The target is a DUF465 domain-containing protein from Pseudomonadota.

Target sequence: MSLEKQSELRQQLLLLQDEHRAIECTIDEEQLNPLPDQLLMQRHKRRKLQIKEQIVNIENKLLPDIIA

Starting antibody Fv, numbered sequentially along each chain: VH: QVQLVQSGAEVKKPGASVKVSCKASGYTFTTYTMHWVRQAPGQGLEWMGETFPEDGDTTYNEKFKGKATMTRDTSTSTAYMELSSLRSEDTAVYYCTILINVVTSEWYWGQGTLVTVSS VL: DIVMTQTPLSLSVTPGQPASISCRSSQSLLTSNGFNSLEWYLQKPGQSPKLLIYKASNRASGVPDRFSGSGSGTGFTLKISRVEAEDVGVYYCFQELQVPPTFGGGTKLEIK

Backbone model:
């Protein structure tokens, strides 16, 4: 795998990590809602799991990085 | 590569049922929610519902509760949508689709299944 | 349900000229995370919809830079700086902020 491909995967990983934090915040905020939307909550939790799988898939393709 | 291959076109009479299949490959079937979208001839797109294949849990658009039943078979990586008590207004192309990359909104779509309901 | 209203319903554009399509939502699509949950799709004749724009302003992979999205909250615009023959089809806006996810009614683009 080329160094260019490695760089693209690392950029994707950063974006996914940001999205993971964003969806976690969204879930946490909705859990504090006295009238939470349960269907929307379930969709967010499933999206979080999907993001987590995408992160793991990219991490499995990356060479070790001492800065990581 | 990600693929969603749907069953072929169907012609049905009013009152009958139809079951559309969507066979998935190229990704982990159980962790990506399967969506169903319909498009009546010359009309726009309409979200019908979704199934999480890992546990089979399904959320329906209220408009289609009682009309559509969405299921899956994890051993064959295939999602199904059954339409009951067909009427002429159920004539449409039915798509399955999945969101593969939530960051870039990368959706993969099946080729569509035309269901025609005519007397 | 969030209602998505597109205007115009159809457009006839001379090749090389710009086109502009509006989408208005009945509720704000701005998330607490600061992005708008609004996508634009193109459905070419005989094909499934293909993503053009996500999060209101980001072009999908492989989409030419003549396509751009803008707007926030309840008002959004898709612009094509120079329309080409391959751009013919129906354009949809779409929200997934709430269940049910909903599409706009579509805007048909034709070449005159």
């Amino acid at each position: 795998m080329s160094l260019e491909k490695q760089s693209e995967l690392r950029q994707q990983l950063l974006l996914l990590q940001d999205e993971h934090r964003a969806i976690e915040c969204t879930i946490d905020e909705e859990q504090l809602n006295p009238l939470p939307d349960q269907l929307l909550m379930q969709r967010h939790k499933r999206r979080k799991l999907q993001i987590k799988e995408q992160i793991v898939n990219i991490e499995n393709k990356l060479l070790p990085d001492i800065i990581a | 590569q990600v693929q969603l291959v749907q069953s072929g076109a169907e012609v049905k009479k009013p009152g009958a049922s139809v079951k559309v299949s969507c066979k998935a490959s190229g990704y982990t079937f159980t962790t990506y929610t399967m969506h169903w979208v319909r498009q009546a001839p010359g009309q726009g797109l309409e979200w019908m519902g979704e199934t999480f294949p890992e546990d089979g849990d399904t959320t329906y658009n209220e408009k289609f509760k009682g009309k559509a039943t969405m299921t899956r078979d994890t051993s064959t990586s295939t999602a199904y949508m059954e339409l009951s008590s067909l009427r002429s207004e159920d004539t449409a192309v039915y798509y399955c689709t999945i969101l593969i990359n939530v960051v870039t909104s990368e959706w993969y779509w099946g080729q569509g299944t035309l269901v025609t309901v005519s007397s | 349900d969030i209602v998505m209203t597109q205007t115009p319903l159809s457009l006839s554009v001379t090749p090389g000229q710009p086109a502009s399509i509006s989408c208005r939502s009945s509720q704000s699509l701005l998330t607490s995370n600061g992005f708008n949950s609004l996508e634009w799709y193109l459905q070419k004749p005989g094909q499934s919809p293909k993503l053009l724009i996500y999060k209101a302003s980001n072009r999908a992979s492989g989409v030419p830079d003549r396509f751009s999205g803008s707007g926030s909250g309840t008002g959004f615009t898709l612009k094509i700086s120079r329309v080409e023959a391959e751009d013919v089809g129906v354009y949809y806006c779409f929200q997934e902020l709430q269940v049910p996810p909903t599409f706009g009614g579509g805007t048909k683009l034709e070449i005159k």

Every structure and every change in binding described here is a prediction, not a measurement.

The first candidate combines heavy T33R, H35Y and V103L, and is predicted to diminish binding. It puts larger side chains into CDR-H1 and CDR-H3 and adds a positive charge. Neither it nor the starting antibody can be placed reliably on the target, so contacts cannot explain the result.

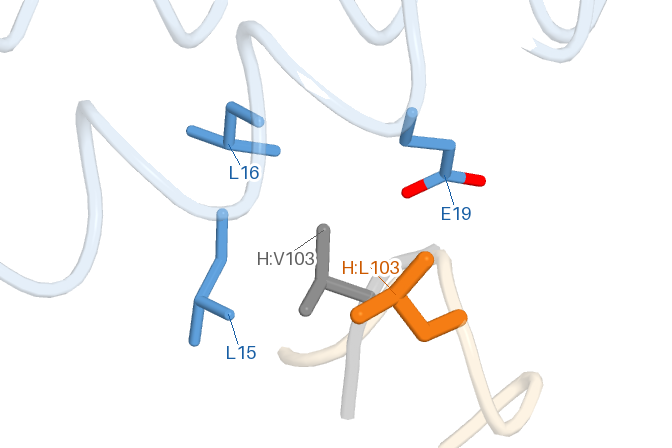
Heavy V103L, with the old side chain in gray, the new one in orange and target residues L15, L16 and E19 in blue. Each close-up shows one of several predicted models, with close polar atoms joined by dashes; some don't hold up in repeat predictions, and the text doesn't count them.

Heavy D57S, in CDR-H2, is predicted to boost binding. A credible complex now emerges, in which the serine hydrogen-bonds to target R46. An aspartate might seem the better partner for arginine, but the small, neutral hydroxyl may fit this spot more easily. This candidate becomes the parent sequence, on which further substitutions are made.

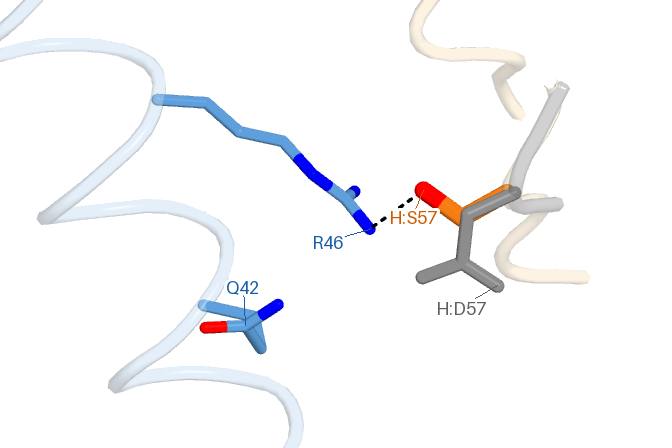
Heavy D57S beside target Q42 and R46.

In CDR-H3, heavy V102L is predicted to diminish binding sharply. The valine rests against target R47, Q50 and I51, and its backbone hydrogen-bonds to Q54. With leucine, the binding mode becomes uncertain, suggesting that this parent sequence does not readily accommodate the longer side chain.

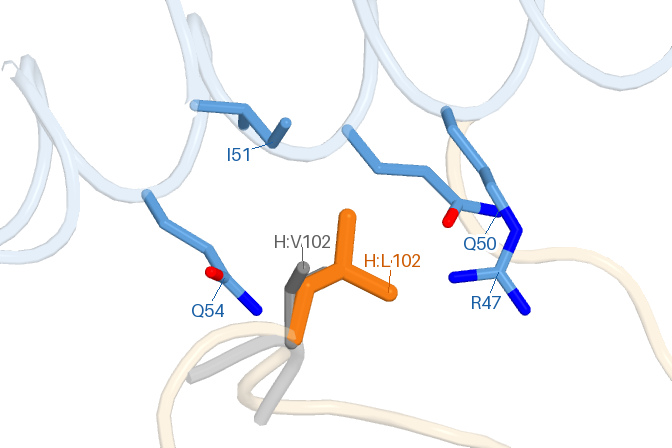
Heavy V102L among target R47, Q50, I51 and Q54.

Light K55R keeps a positive charge in CDR-L2 and is predicted to diminish binding. The lysine forms a salt bridge with target E19, whereas the arginine candidate has no dependable placement. Charge alone seems insufficient, and lysine's slimmer tip may matter.

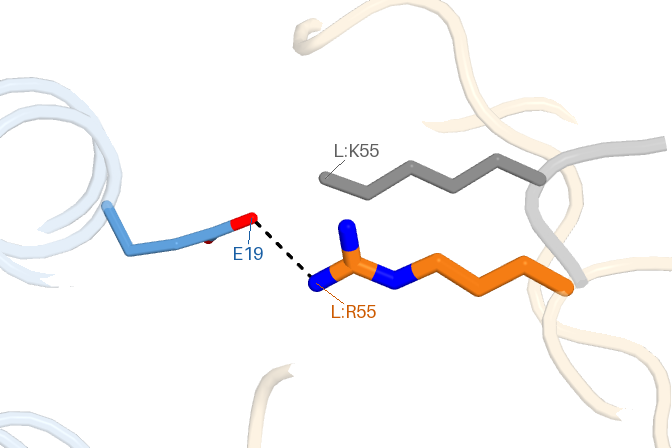
Light K55R with target E19.

Together, heavy T28R, E50Q and F52D are predicted to diminish binding greatly. In the parent sequence, heavy T28 hydrogen-bonds to target E53, while in CDR-H2 heavy E50 forms salt bridges with target R43 and R46, and heavy F52 lies against R46. The candidate yields no trustworthy complex. Removing both an acid and a ring from the arginines is a plausible cause, though the substitutions cannot be judged separately.

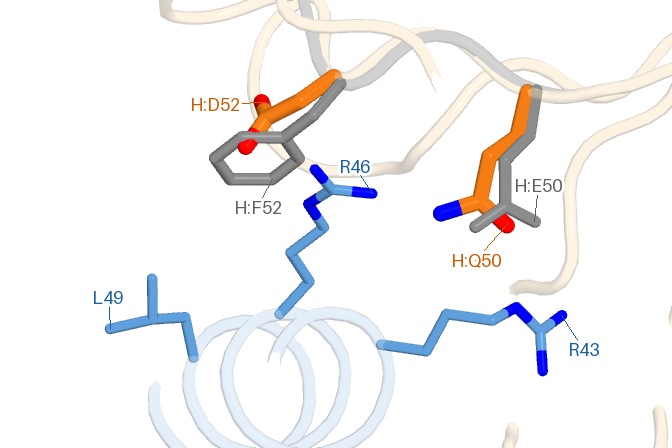
Heavy E50Q and F52D, laid onto the parent sequence's pose, with target R43, R46 and L49.

A candidate carrying heavy T33E, heavy I100L and light S32V is predicted to boost binding. Heavy T33 only grazes target R46, but the glutamate forms a salt bridge with it and hydrogen-bonds to Q50. Heavy L100 keeps the backbone bond to target Q54, and in CDR-L1, light V32 trades a hydrogen bond to target E29 for packing against it.

Nearby, target Q50 loses contacts with CDR-H3 and gains them with heavy T31. The glutamate is an appealing explanation, but its effect is not isolated. All three substitutions are carried forward.

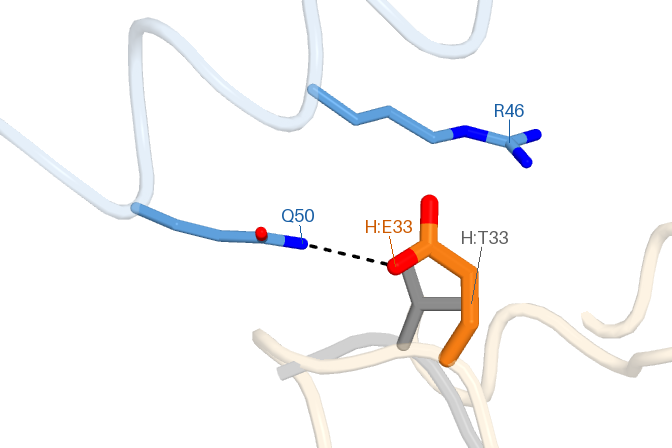
Heavy T33E with target R46 and Q50.

Next, heavy T31I in CDR-H1 is predicted to boost binding. Isoleucine gives up threonine's hydrogen bond to target E53, but still leans on that residue, keeps the backbone bond to Q50 and reaches L49. Covering this hydrophobic leucine probably outweighs the lost polar contact. The substitution joins the parent sequence.

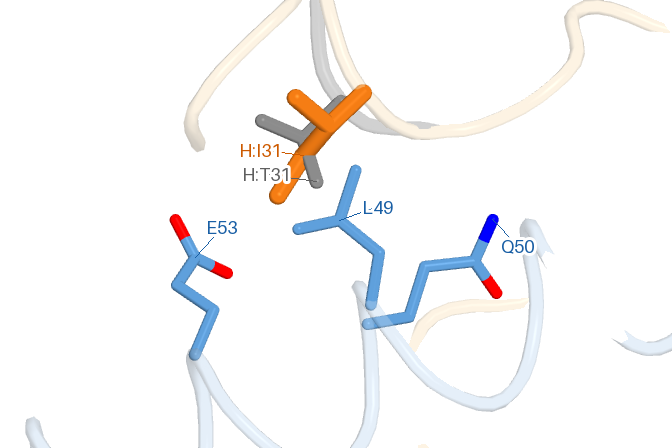
Heavy T31I alongside target L49, Q50 and E53.

Combining heavy T28S with light K55F and L97F is predicted to diminish binding substantially. The serine preserves the hydrogen bond to target E53, but neither phenylalanine makes lasting contact. Light K55's salt bridge to target E19 disappears, as does heavy E50's to target R43. These lost charge pairs are likelier culprits than the loss of light L97's faint touch on target L40.

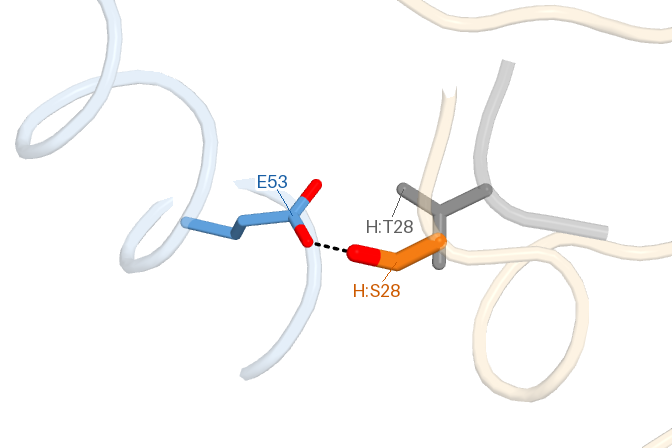
Heavy T28S next to target E53.

Heavy Y32R and F52L, together with light V99G, are predicted to diminish binding steeply. Heavy Y32 normally hydrogen-bonds to target E53 and Q54 and lies against Q50, heavy F52 meets target R46, and light V99 meets target R43. The candidate cannot be positioned with confidence. Losing so much packing surface may be responsible, but no single substitution can be blamed.

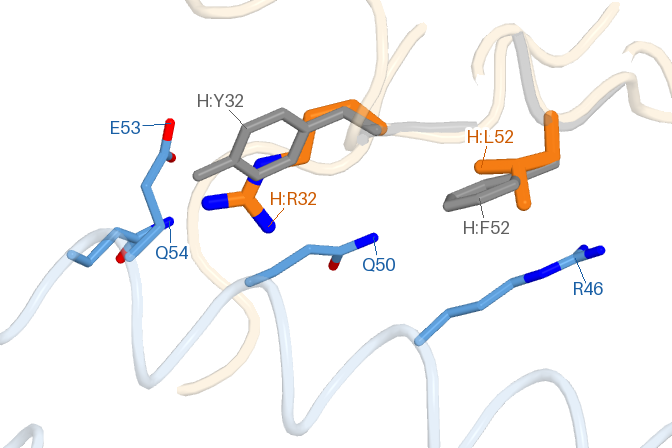
Heavy Y32R and F52L, overlaid on the parent sequence's pose, with target R46, Q50, E53 and Q54.

Heavy V102E brings an acid into CDR-H3 and is predicted to diminish binding. Like valine, the glutamate touches target I51, and it adds a salt bridge to R47. However, heavy V103 loses contact with target E19, and CDR-L1 loses interactions with target A22 and E29. The new charge pair seems to come at the expense of the wider fit.

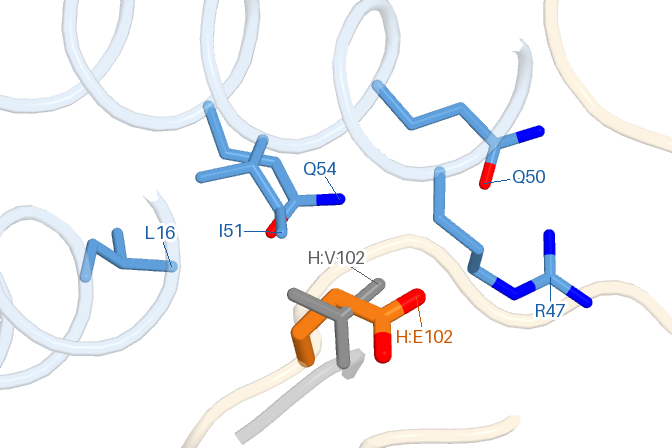
Heavy V102E amid target L16, R47, Q50, I51 and Q54.

In CDR-L1, light N33E is predicted to diminish binding. The asparagine nestles against target A22 and hydrogen-bonds to its backbone and to T26, while glutamate finds no stable partner. It is longer and cannot donate hydrogen bonds as the amide does, which probably makes it a poor match for this stretch of helix.

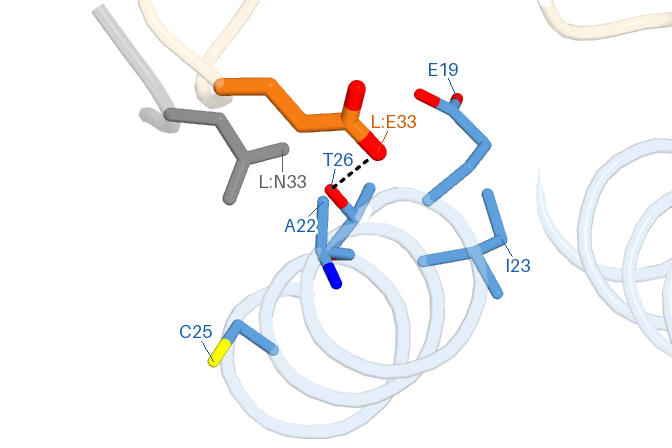
Light N33E with target E19, A22, I23, C25 and T26.

Shortening an acid with heavy E33D is predicted to diminish binding. In the current parent sequence, the glutamate's contact is a hydrogen bond to target Q50. Aspartate instead forms a salt bridge with target R46, which loses its bond to heavy S57. Reaching Q50 may be worth more than further charge around that arginine.

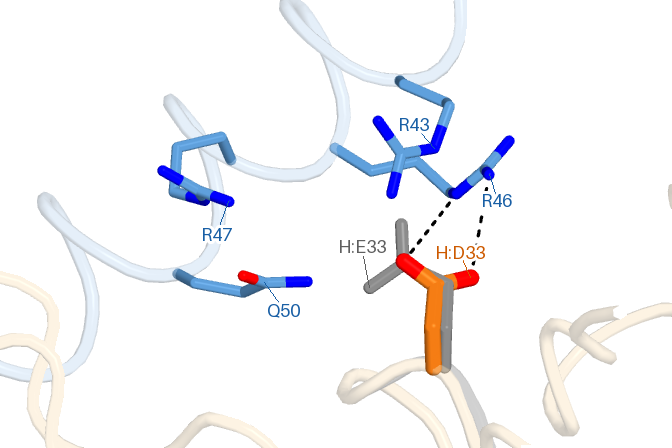
Heavy E33D near target R43, R46, R47 and Q50.

Heavy T28K is predicted to leave binding about the same. Threonine's hydrogen bond to target E53 gives way to a glancing contact, with no salt bridge despite the opposite charges. That bond appears to contribute little, and the parent sequence keeps its threonine.

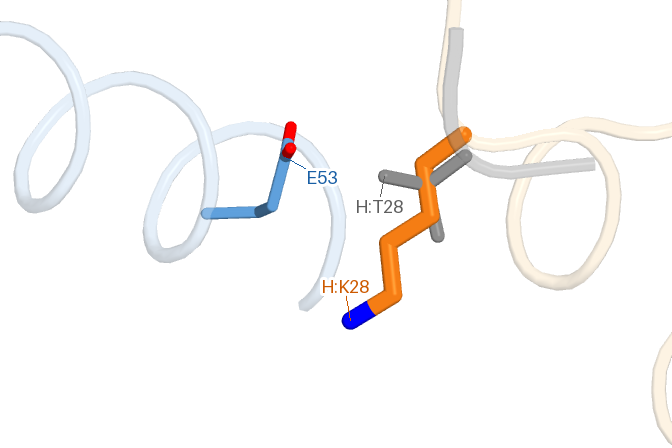
Heavy T28K beside target E53.

Heavy F52W and V102L, joined by light L97I, are predicted to boost binding. Tryptophan retains phenylalanine's contact with target R46 and extends to L49. Heavy L102 adds target Q50 and Q54 to valine's packing partners, R47 and I51, while light I97 still only brushes target L40. All three enter the parent sequence.

Heavy V102L alone was strongly unfavorable earlier. Its effect apparently depends on its surroundings, whether the accompanying substitutions or those adopted in between.

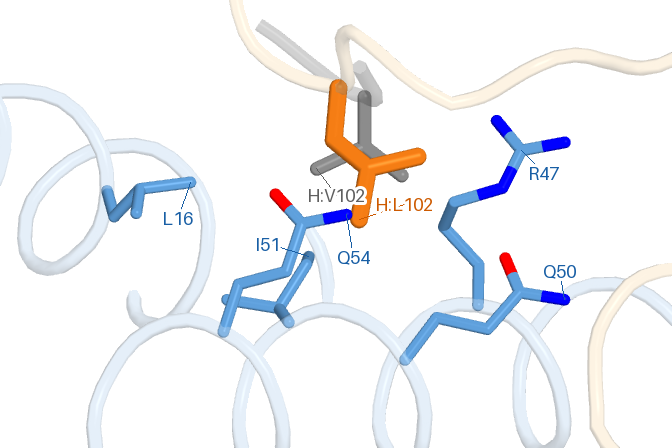
Heavy V102L with target L16, R47, Q50, I51 and Q54.

Pairing heavy L100F with light V99I is predicted to boost binding. In CDR-L3, valine touches only target R43, whereas isoleucine also reaches the hydrophobic L39 and L40. Heavy F100 keeps the backbone bond to target Q54, and its neighbor, heavy L99, now lies against target R47. Broader packing plausibly explains the gain, though either substitution could contribute. Both are kept.

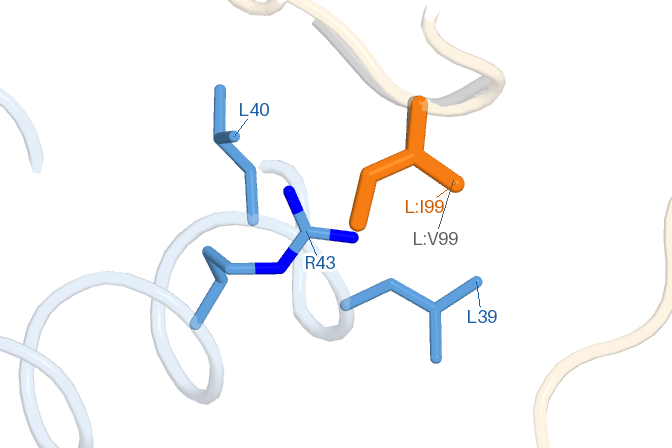
Light V99I beside target L39, L40 and R43.

On its own, heavy Y32R is predicted to diminish binding severely. The tyrosine's contacts with target Q50, E53 and Q54 are replaced by a salt bridge to E19, on another part of the target. Heavy T28 and I31 lose contacts too, suggesting that the antibody shifts and unseats CDR-H1. New salt bridges elsewhere do not appear to compensate.

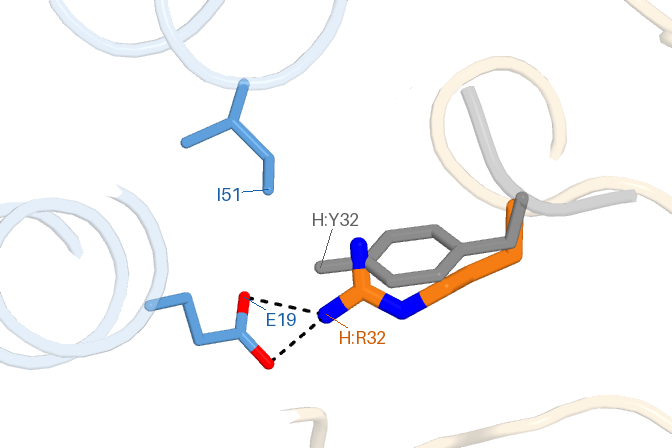
Heavy Y32R, with the old binder laid onto the new pose, near target E19 and I51.

A candidate with heavy T28N and E33W is predicted to diminish binding. Asparagine maintains the hydrogen bond to target E53, while tryptophan swaps glutamate's bond to Q50 for packing against R43, R46 and Q50. Heavy W52, heavy L99 and light V32 each lose a contact. The bulky ring may crowd the interface, although its effect cannot be separated from the asparagine's.

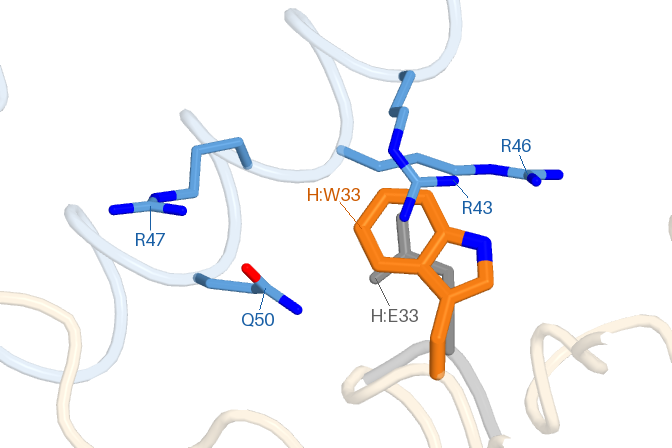
Heavy E33W among target R43, R46, R47 and Q50.

The best design carries heavy T31I, T33E, F52W, D57S, I100F and V102L, plus light S32V, L97I and V99I. It is predicted to bind far better than the starting antibody, with a confidently modelled interface.

Its sequence is: VH: QVQLVQSGAEVKKPGASVKVSCKASGYTFTIYEMHWVRQAPGQGLEWMGETWPEDGSTTYNEKFKGKATMTRDTSTSTAYMELSSLRSEDTAVYYCTILFNLVTSEWYWGQGTLVTVSS VL: DIVMTQTPLSLSVTPGQPASISCRSSQSLLTVNGFNSLEWYLQKPGQSPKLLIYKASNRASGVPDRFSGSGSGTGFTLKISRVEAEDVGVYYCFQEIQIPPTFGGGTKLEIK

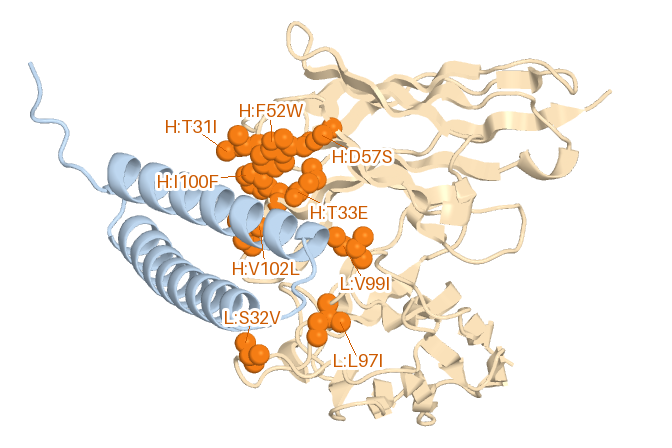
The whole final complex, with the target in pale blue, the binder in pale orange and side chains that differ from the start as orange spheres.

The predictions favor a binder that covers the target's helical surface from L39 to Q54 with hydrophobic packing and well-placed polar groups. Isoleucine at heavy 31 and tryptophan at heavy 52 meet target L49, isoleucine at light 99 meets target L39 and L40, and an aliphatic residue at heavy 102, sized to suit its neighbors, covers target R47 and I51. Among polar contacts, the favored pairings are heavy Y32 with target E53 and Q54, heavy E33 with target Q50, heavy E50 with target R43, and heavy S57 with target R46.

Along the target's L15 to E29 stretch, the predictions favor lysine at light 55 for E19 and a short amide at light 33 for A22 and T26, flanked by valines at heavy 103 and light 32. Heavy 28 appears more forgiving.

They argue against arginine at heavy 32 or light 55, glutamate at heavy 102 or light 33, and a shorter acid at heavy 33. Although this target offers many charged partners, a new salt bridge is not expected to help when it displaces the packing and hydrogen bonds around it.